The target is poly(A) polymerase from Lachnospiraceae.

Target sequence: MKLKKNINVQAFLETVKKCDGNVYFKTIEGDQLNLKSLLSQYILVSIIENRELIRNGIIEYSMEADAPMLAQFLE

Starting antibody Fv, numbered sequentially along each chain: VH: QVQLQQSGPRLVRPSQTLSLTCAISGDSIDSDNVIWSWIRQSPSRGLEWLGRTFARYPGANDYAVSVKSRITVNPDTSRNQFTLQLNSVTPEDTALYYCARLYFEDPFGGSAYFDYWGQGTLVTVSS VL: QSALTQPASVSGSPGQSITISCTGTSSDVRYIEHINWYQQHPDKAPKVLLYEVSKRASGVSSRFSGSKSGNTASLTISGLQAEDQADYHCSSLALMLGEVFGGGTKLTVL

A model of the two together, with the target as the first chain:
């Protein structure tokens, strides 16, 4: 699943903090950022303005129970 | 241990480019769990973060809004150093400039702090 | 301009305890609840004292302690010594804005 365009990144990362499972951002270059990690959040925020990296990246989550909260940010 | 050694000019004329270098020893610029940053200090603004670089993630650099149109931070992995360029300086850019390492103690914790700082470079912008 | 407010100065006598406050001026999420404290002696770079509100950095005396209540973090120095005379800076991580620093507090030991 991919991030929607023009999301509120702060709201997304706050929602990730409330998730019970892990939430990953995967780049086409093979990097996997666990967004429960503060360093990964810094990297995500710093790349969010790079349309190609964001457009080609995917969001994965480890727990189906987290899906309803994340749905508003995903397409 | 880790040491950050700064170099660069101490006097810059208005409208010129301020350029500083931070050389790293005892660590690698592409180490995990760290971010390399520039911070400046002045009596009127105190400590002010300017920008950061992620040597392992090209294009992920980020800068403070107040200087974003004029600043570039460049990693140089071959020399184990990173640079600051601040274009079109004015007397308001007069400050003590530091490079610093932001260390993330726990990959899943919220702990990050600047654990190593350069010695500081006082840059005066004056005619 | 700073999102973190500190008193400009505090003072104390040797052996006393003093407290330096650091108060957020905004409720936005750029304050991620992780307050750090840095000590800076004249002509020296800042040095981390506390991180994550109350954790002491390596080699930092147990005379330095930290706490947080509501939107205010506090640095307490007990058994004040002459060498504690320095500037003290609080900071918080603001992911969208980078590191945010308070204005700094000058501690004078009388």

Every structure and outcome here is computed, so statements about binding are predictions rather than measurements.

What happens when VH takes R52M, F54W and A60S? The variant is a poorer predicted binder, and the starting design remains the incumbent. Originally, VH Arg52 hydrogen-bonds to target Ser46, VH Phe54 rests against target Tyr42, Ile43 and Ser46, and VH Ala60 meets target Ile47. The variant cannot be placed reliably, so its contacts offer no explanation.

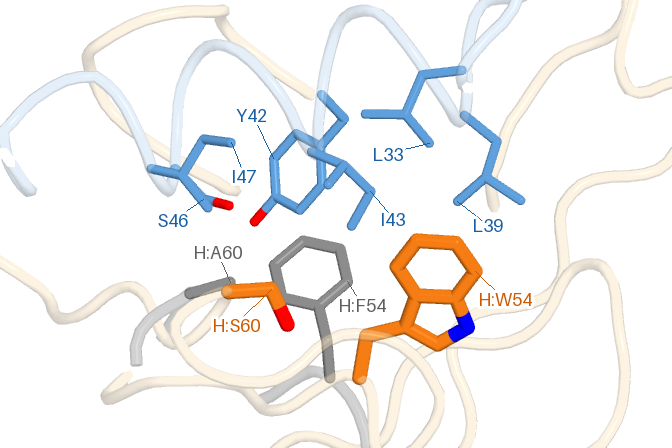
VH F54W and A60S near target Tyr42, Ile43 and Ile47, with old side chains in gray, new ones in orange and target residues in blue. These views use one predicted model apiece and draw its polar contacts as dashes; a bond that most other predictions lack is treated as absent in the text.

How do VH Y57M and A112P fare with VL L93I? Predicted binding is about the same, so the incumbent stays. VH Met57 keeps the tyrosine's contacts with target Asp31 and Ile43 and adds Leu33 and Ile47. VL Ile93 settles against target Tyr42, which VH Pro112 only grazes, but these additions bring no clear benefit.

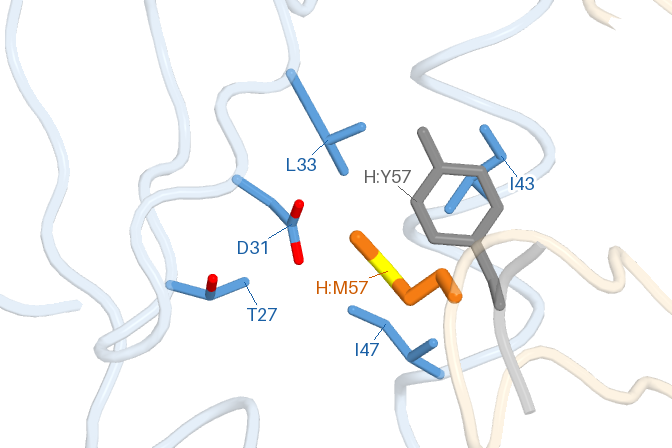
VH Y57M beside target Asp31, Leu33, Ile43 and Ile47.

What about VH N33L and R52F with VL M96W? This step ties in silico and is set aside. VL Trp96 adds target Val9 to the methionine's partners, Gln10 and Val45, while VH residue 33 stays peripheral. VH Phe52 lies against target Tyr42 and Ser46 without the arginine's hydrogen bond, suggesting that bond is dispensable.

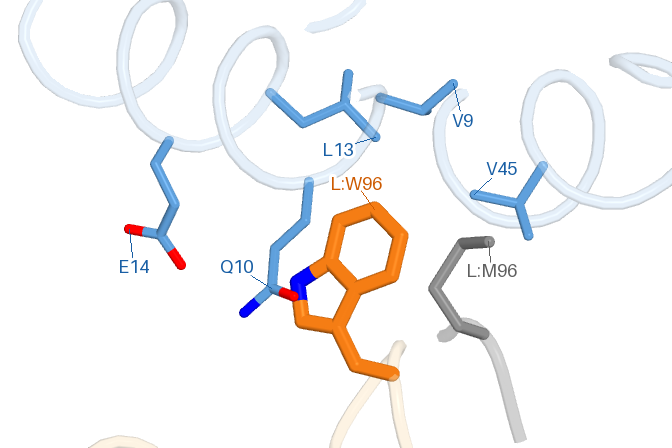
VL M96W beside target Val9, Gln10 and Val45.

What comes of VH R52K and G59N with VL L95F? Predicted binding hardly moves, and none is kept. VH Lys52 preserves the hydrogen bond to target Ser46, and VH Asn59 reaches target Leu53. VL Phe95 loses the leucine's close fit against target Gln41, Tyr42 and Val45, so gains and losses may cancel.

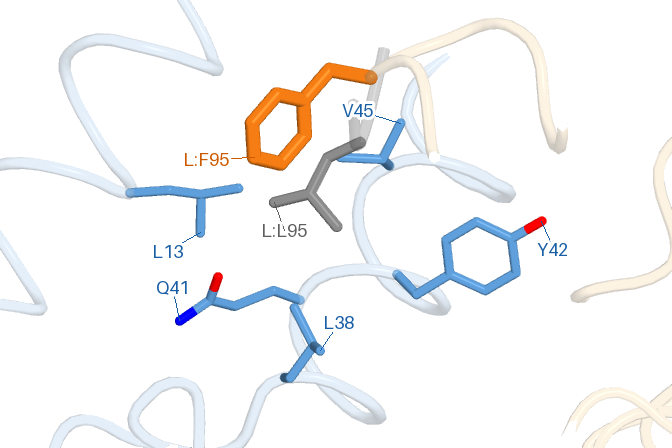
VL L95F near target Leu13, Gln41, Tyr42 and Val45.

What follows from VH G109V and G110V with VL V29K? The mutations are predicted to destabilize the complex and are dropped. None of the original residues does more than brush the target, and the variant has no dependable modeled placement. The VH loop may need glycine's small size or backbone freedom, though the VL mutation could also be responsible.

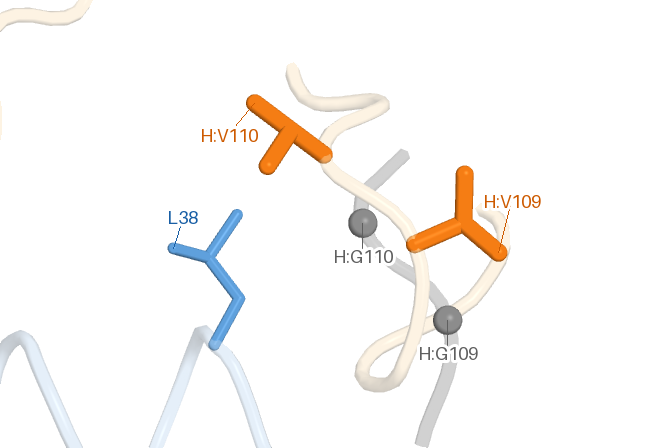
VH G109V and G110V near target Leu38.

How do VH Y57M and VL L93I behave as a pair? They match the incumbent in silico and are not adopted. VH Met57 again adds target Leu33 and Ile47, and VL Ile93 closes in on target Tyr42. Possibly offsetting this, VH Phe54 leaves target Ser46 and VL Met96 leaves target Gln10.

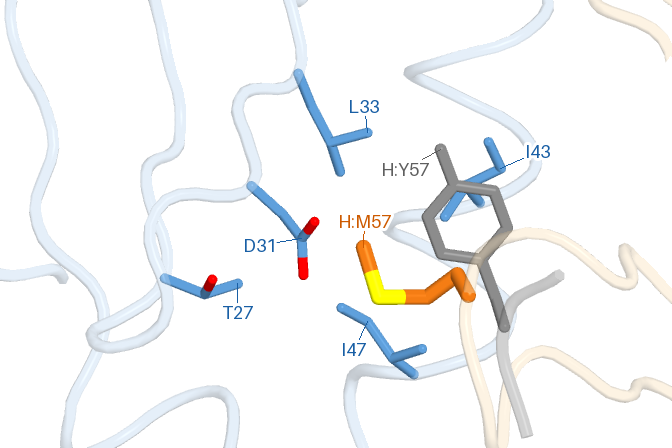
VH Y57M among target Asp31, Leu33, Ile43 and Ile47.

Where do VH G59F and F114Y lead? They give a far better predicted binder, which becomes the incumbent. VH Gly59 only skims target Ser46, whereas the new ring lies against target Asp31, Ile47 and Leu53. Elsewhere, VL Arg30 gains a hydrogen bond to target Gln10. VH Tyr114 makes no lasting target contact, so covering hydrophobic surface with VH Phe59 is the likelier cause, although this step does not separate the two.

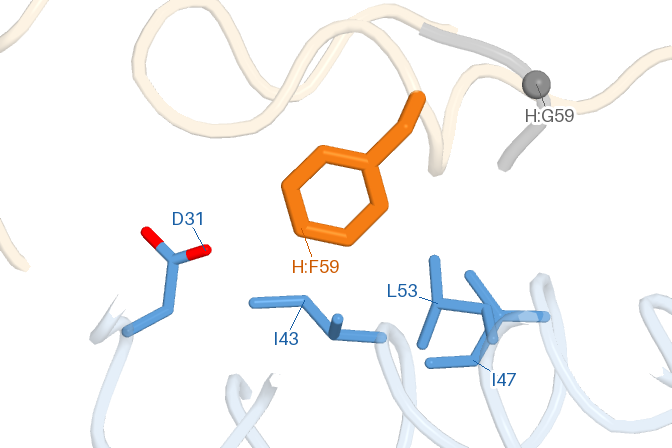
VH G59F beside target Asp31, Ile47 and Leu53.

What is the effect of VH F54L, F104S and F108L? They are predicted to weaken binding sharply and are discarded. VH Phe54 spans target Leu39, Tyr42 and Ile43, but leucine retains only Ile43. VH Phe104 covers target Leu38, Leu39 and Tyr42, but serine retains only Leu39. VH residue 108 moves from target Lys36 to Asn34. The smaller side chains probably leave too much of the hydrophobic helix face uncovered.

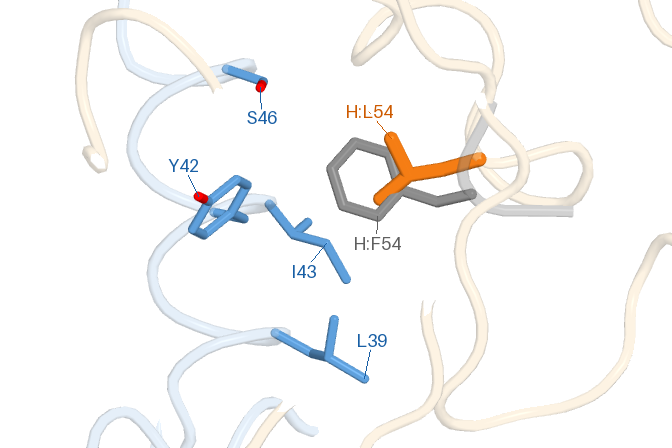
VH F54L beside target Leu39, Tyr42 and Ile43.

How does the design respond to VH Y57H and F108Q with VL M96S? It underperforms badly in silico, so the incumbent holds. VH His57 gives up target Leu33, and VH Gln108 only brushes target Lys36, where phenylalanine sits closely. VL Ser96 loses nearly all of methionine's contact with target Val9, Gln10 and Val45. These more polar replacements seem poorly matched to the target's leucine and valine surfaces.

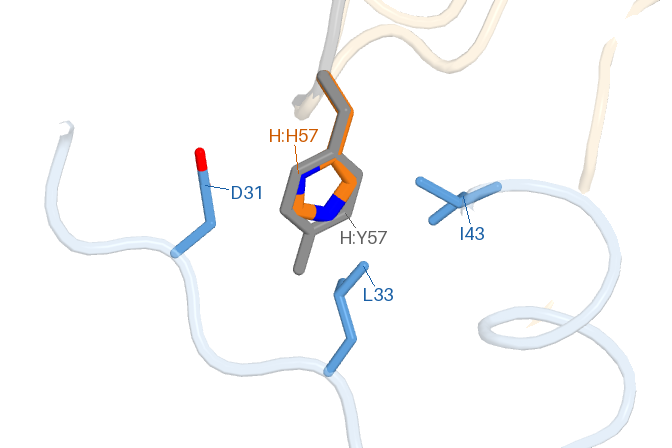
VH Y57H beside target Asp31, Leu33 and Ile43.

What do VH A60M and S111L do alongside VL L95N? Predicted binding is essentially unchanged, and they are left behind. Where alanine makes only glancing contact, VH Met60 reaches target Ile43, Ile47 and Leu53. VL Asn95 loses the leucine's hold on the helix, and VH Leu111 finds no steady partner. The antibody also shifts, trading VH Arg52's hydrogen bond to target Ser46 for bonds from VH Asp32 to target Ser37 and the Leu38 backbone, perhaps an even exchange.

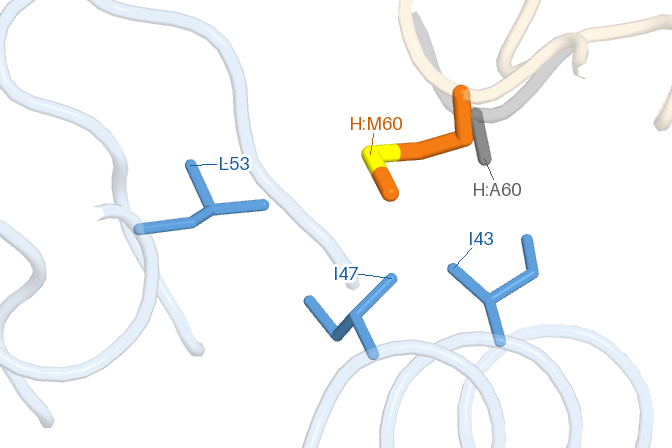
VH A60M near target Ile43, Ile47 and Leu53, with the old binder laid onto the new pose.

And VH A112P with VL L93I and A94P? The trio is predicted to stabilize the complex and joins the incumbent. VH Pro112 rests on target Tyr42, where alanine has no steady contact. VL Ile93 keeps its backbone hydrogen bond to that tyrosine and now also presses against it, while VL Pro94 grazes it. Prolines may stiffen the loops around this ring. Two of these mutations appear in an earlier tie, so the benefit may depend on VL Pro94 or the surrounding sequence.

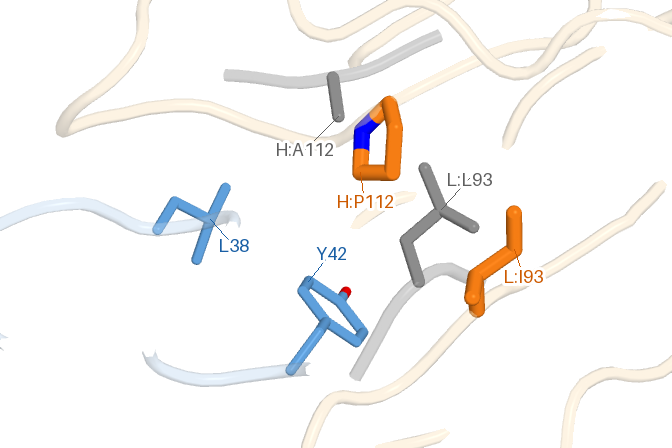
VL L93I and VH A112P beside target Leu38 and Tyr42.

What results from VH F59W, F104L and F108L? The variant draws level in silico, and the incumbent is retained. VH Trp59 keeps the phenylalanine's partners and adds target Ile43. However, VH Leu104 loses target Tyr42, and VH Leu108 loses close contact with target Lys36 and Ser37. Unlike the earlier serine, VH Leu104 still covers target Leu38 and Leu39, which may be why it is tolerated.

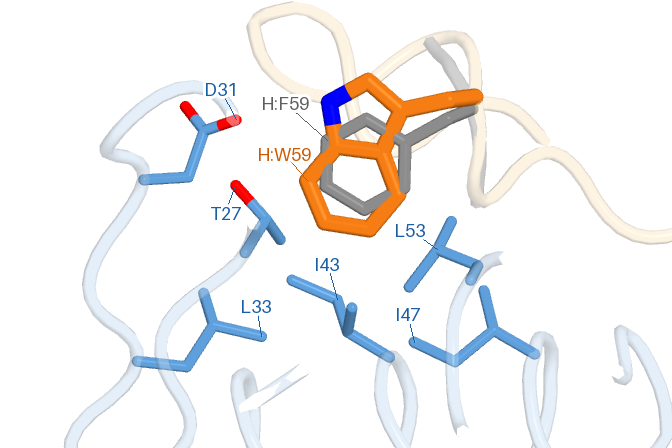
VH F59W beside target Thr27, Asp31, Ile43, Ile47 and Leu53.

How does VH Y57M fare with VL R30S and G98P? This step is predicted to strengthen binding, and all three mutations carry forward. VH Met57 keeps target Leu33 and exchanges Ile43 for Asp31. VL Ser30 gives up the hydrogen bond to target Gln10, VL residue 98 still has no lasting contact, and the backbone of VH Ala60 gains a hydrogen bond to target Ser46. These mixed changes do not clearly explain the gain.

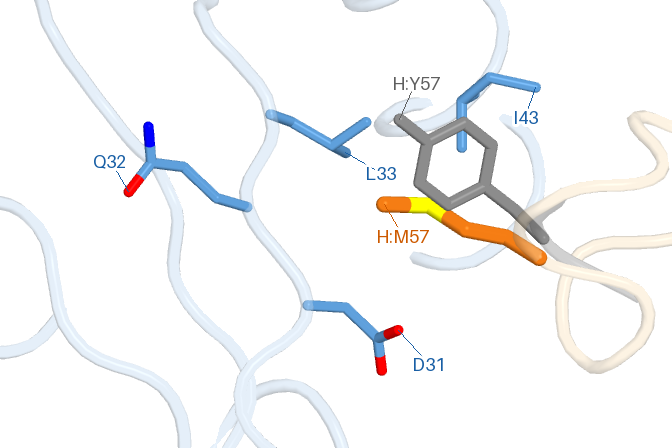
VH Y57M near target Asp31, Gln32, Leu33 and Ile43.

What if VH takes the reversions M57Y, F59G and P112A? The result is a far poorer predicted binder and is rejected. VH Tyr57 regains target Ile43, but VH Gly59 all but abandons target Asp31, Ile47 and Leu53, and VH Ala112 loses target Tyr42. This supports a role for VH Phe59 and Pro112 without isolating either.

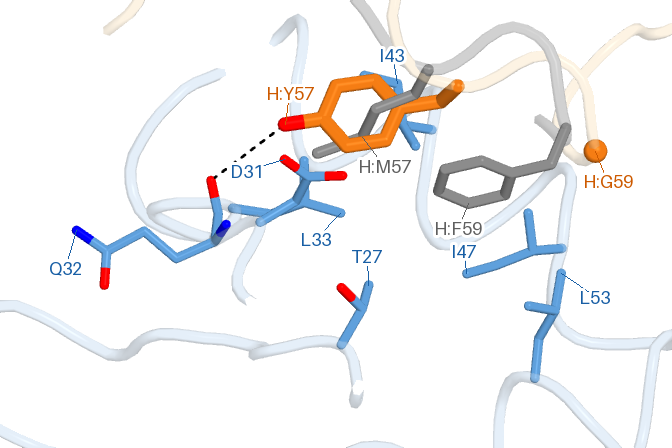
VH M57Y and F59G near target Asp31, Leu33, Ile43, Ile47 and Leu53.

Where do VH I35Y, F108M and P112M take the design? It underperforms in silico, leaving the incumbent in place. VH Tyr35 meets target Leu39 as isoleucine does, VH Met108 loses already faint contacts, and VH Met112 keeps target Tyr42 while adding Leu38. The contacts do not account for the decline, though crowding by tyrosine or the loss of proline's rigidity might.

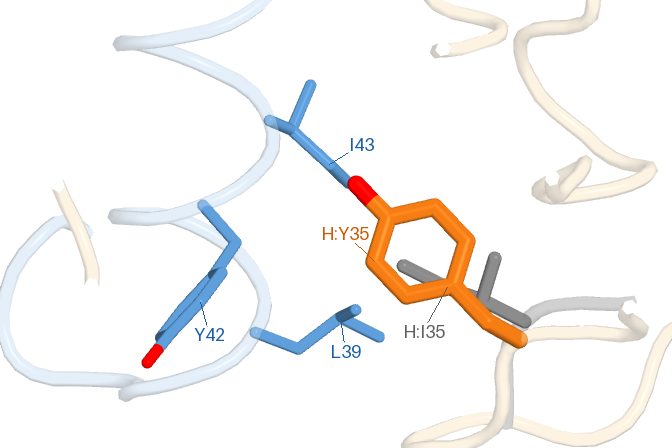
VH I35Y near target Leu39, Tyr42 and Ile43.

What about VH F54H with M57F? Predicted binding stays about level, and neither is kept. VH His54 holds target Leu39 but loses Ile43, while VH Phe57 keeps target Leu33 and swaps Asp31 for Ile43. One position may be covering for the other.

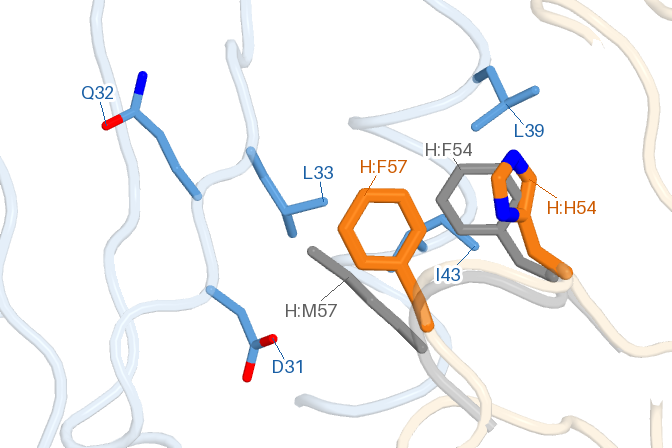
VH M57F and F54H near target Asp31, Leu33, Leu39 and Ile43.

The best design overall carries VH Y57M, G59F, A112P and F114Y with VL R30S, L93I, A94P and G98P. It is a far better predicted binder than the start, with a confidently modeled interface.

Final design: VH: QVQLQQSGPRLVRPSQTLSLTCAISGDSIDSDNVIWSWIRQSPSRGLEWLGRTFARMPFANDYAVSVKSRITVNPDTSRNQFTLQLNSVTPEDTALYYCARLYFEDPFGGSPYYDYWGQGTLVTVSS VL: QSALTQPASVSGSPGQSITISCTGTSSDVSYIEHINWYQQHPDKAPKVLLYEVSKRASGVSSRFSGSKSGNTASLTISGLQAEDQADYHCSSIPLMLPEVFGGGTKLTVL

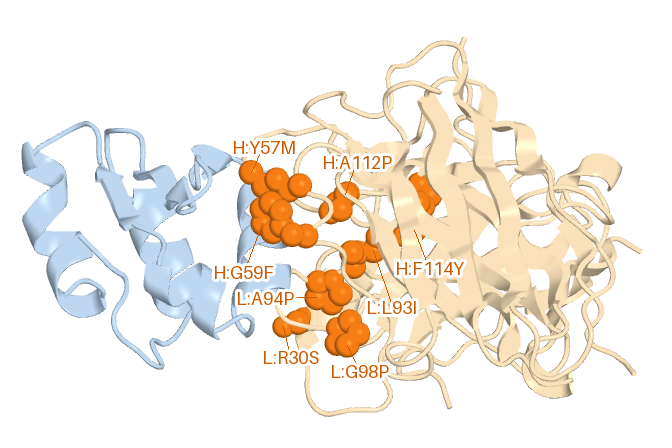
The final complex, with the target in pale blue, the binder in pale orange and side chains that differ from the start as orange spheres.

The predictions favor broad hydrophobic coverage of the target's helical surface from Leu38 to Ile47. VH Ile35, Phe54 and Phe104 together cover target Leu38, Leu39, Tyr42 and Ile43, while VL Leu95 and Met96 extend the interface over target Val45 to Val9. Around target Tyr42, they favor VH Pro112 combined with VL Ile93 and Pro94. A large aromatic at VH 59, reaching target Ile47 and Leu53, accompanies the biggest gain, and methionine or a phenyl-bearing side chain at VH 57 suits target Leu33.

The final modeled hydrogen bonds come from the antibody's backbone, at VH Ala60, VH Pro107 and VL Ile93, while the arginine bonds to target Ser46 and Gln10 appear expendable. The predictions disfavor making several hydrophobic contact residues small or polar at once. They also disfavor the combinations that put valines at VH 109 and 110 or remove VH Pro112, though no single mutation in those sets can take the blame.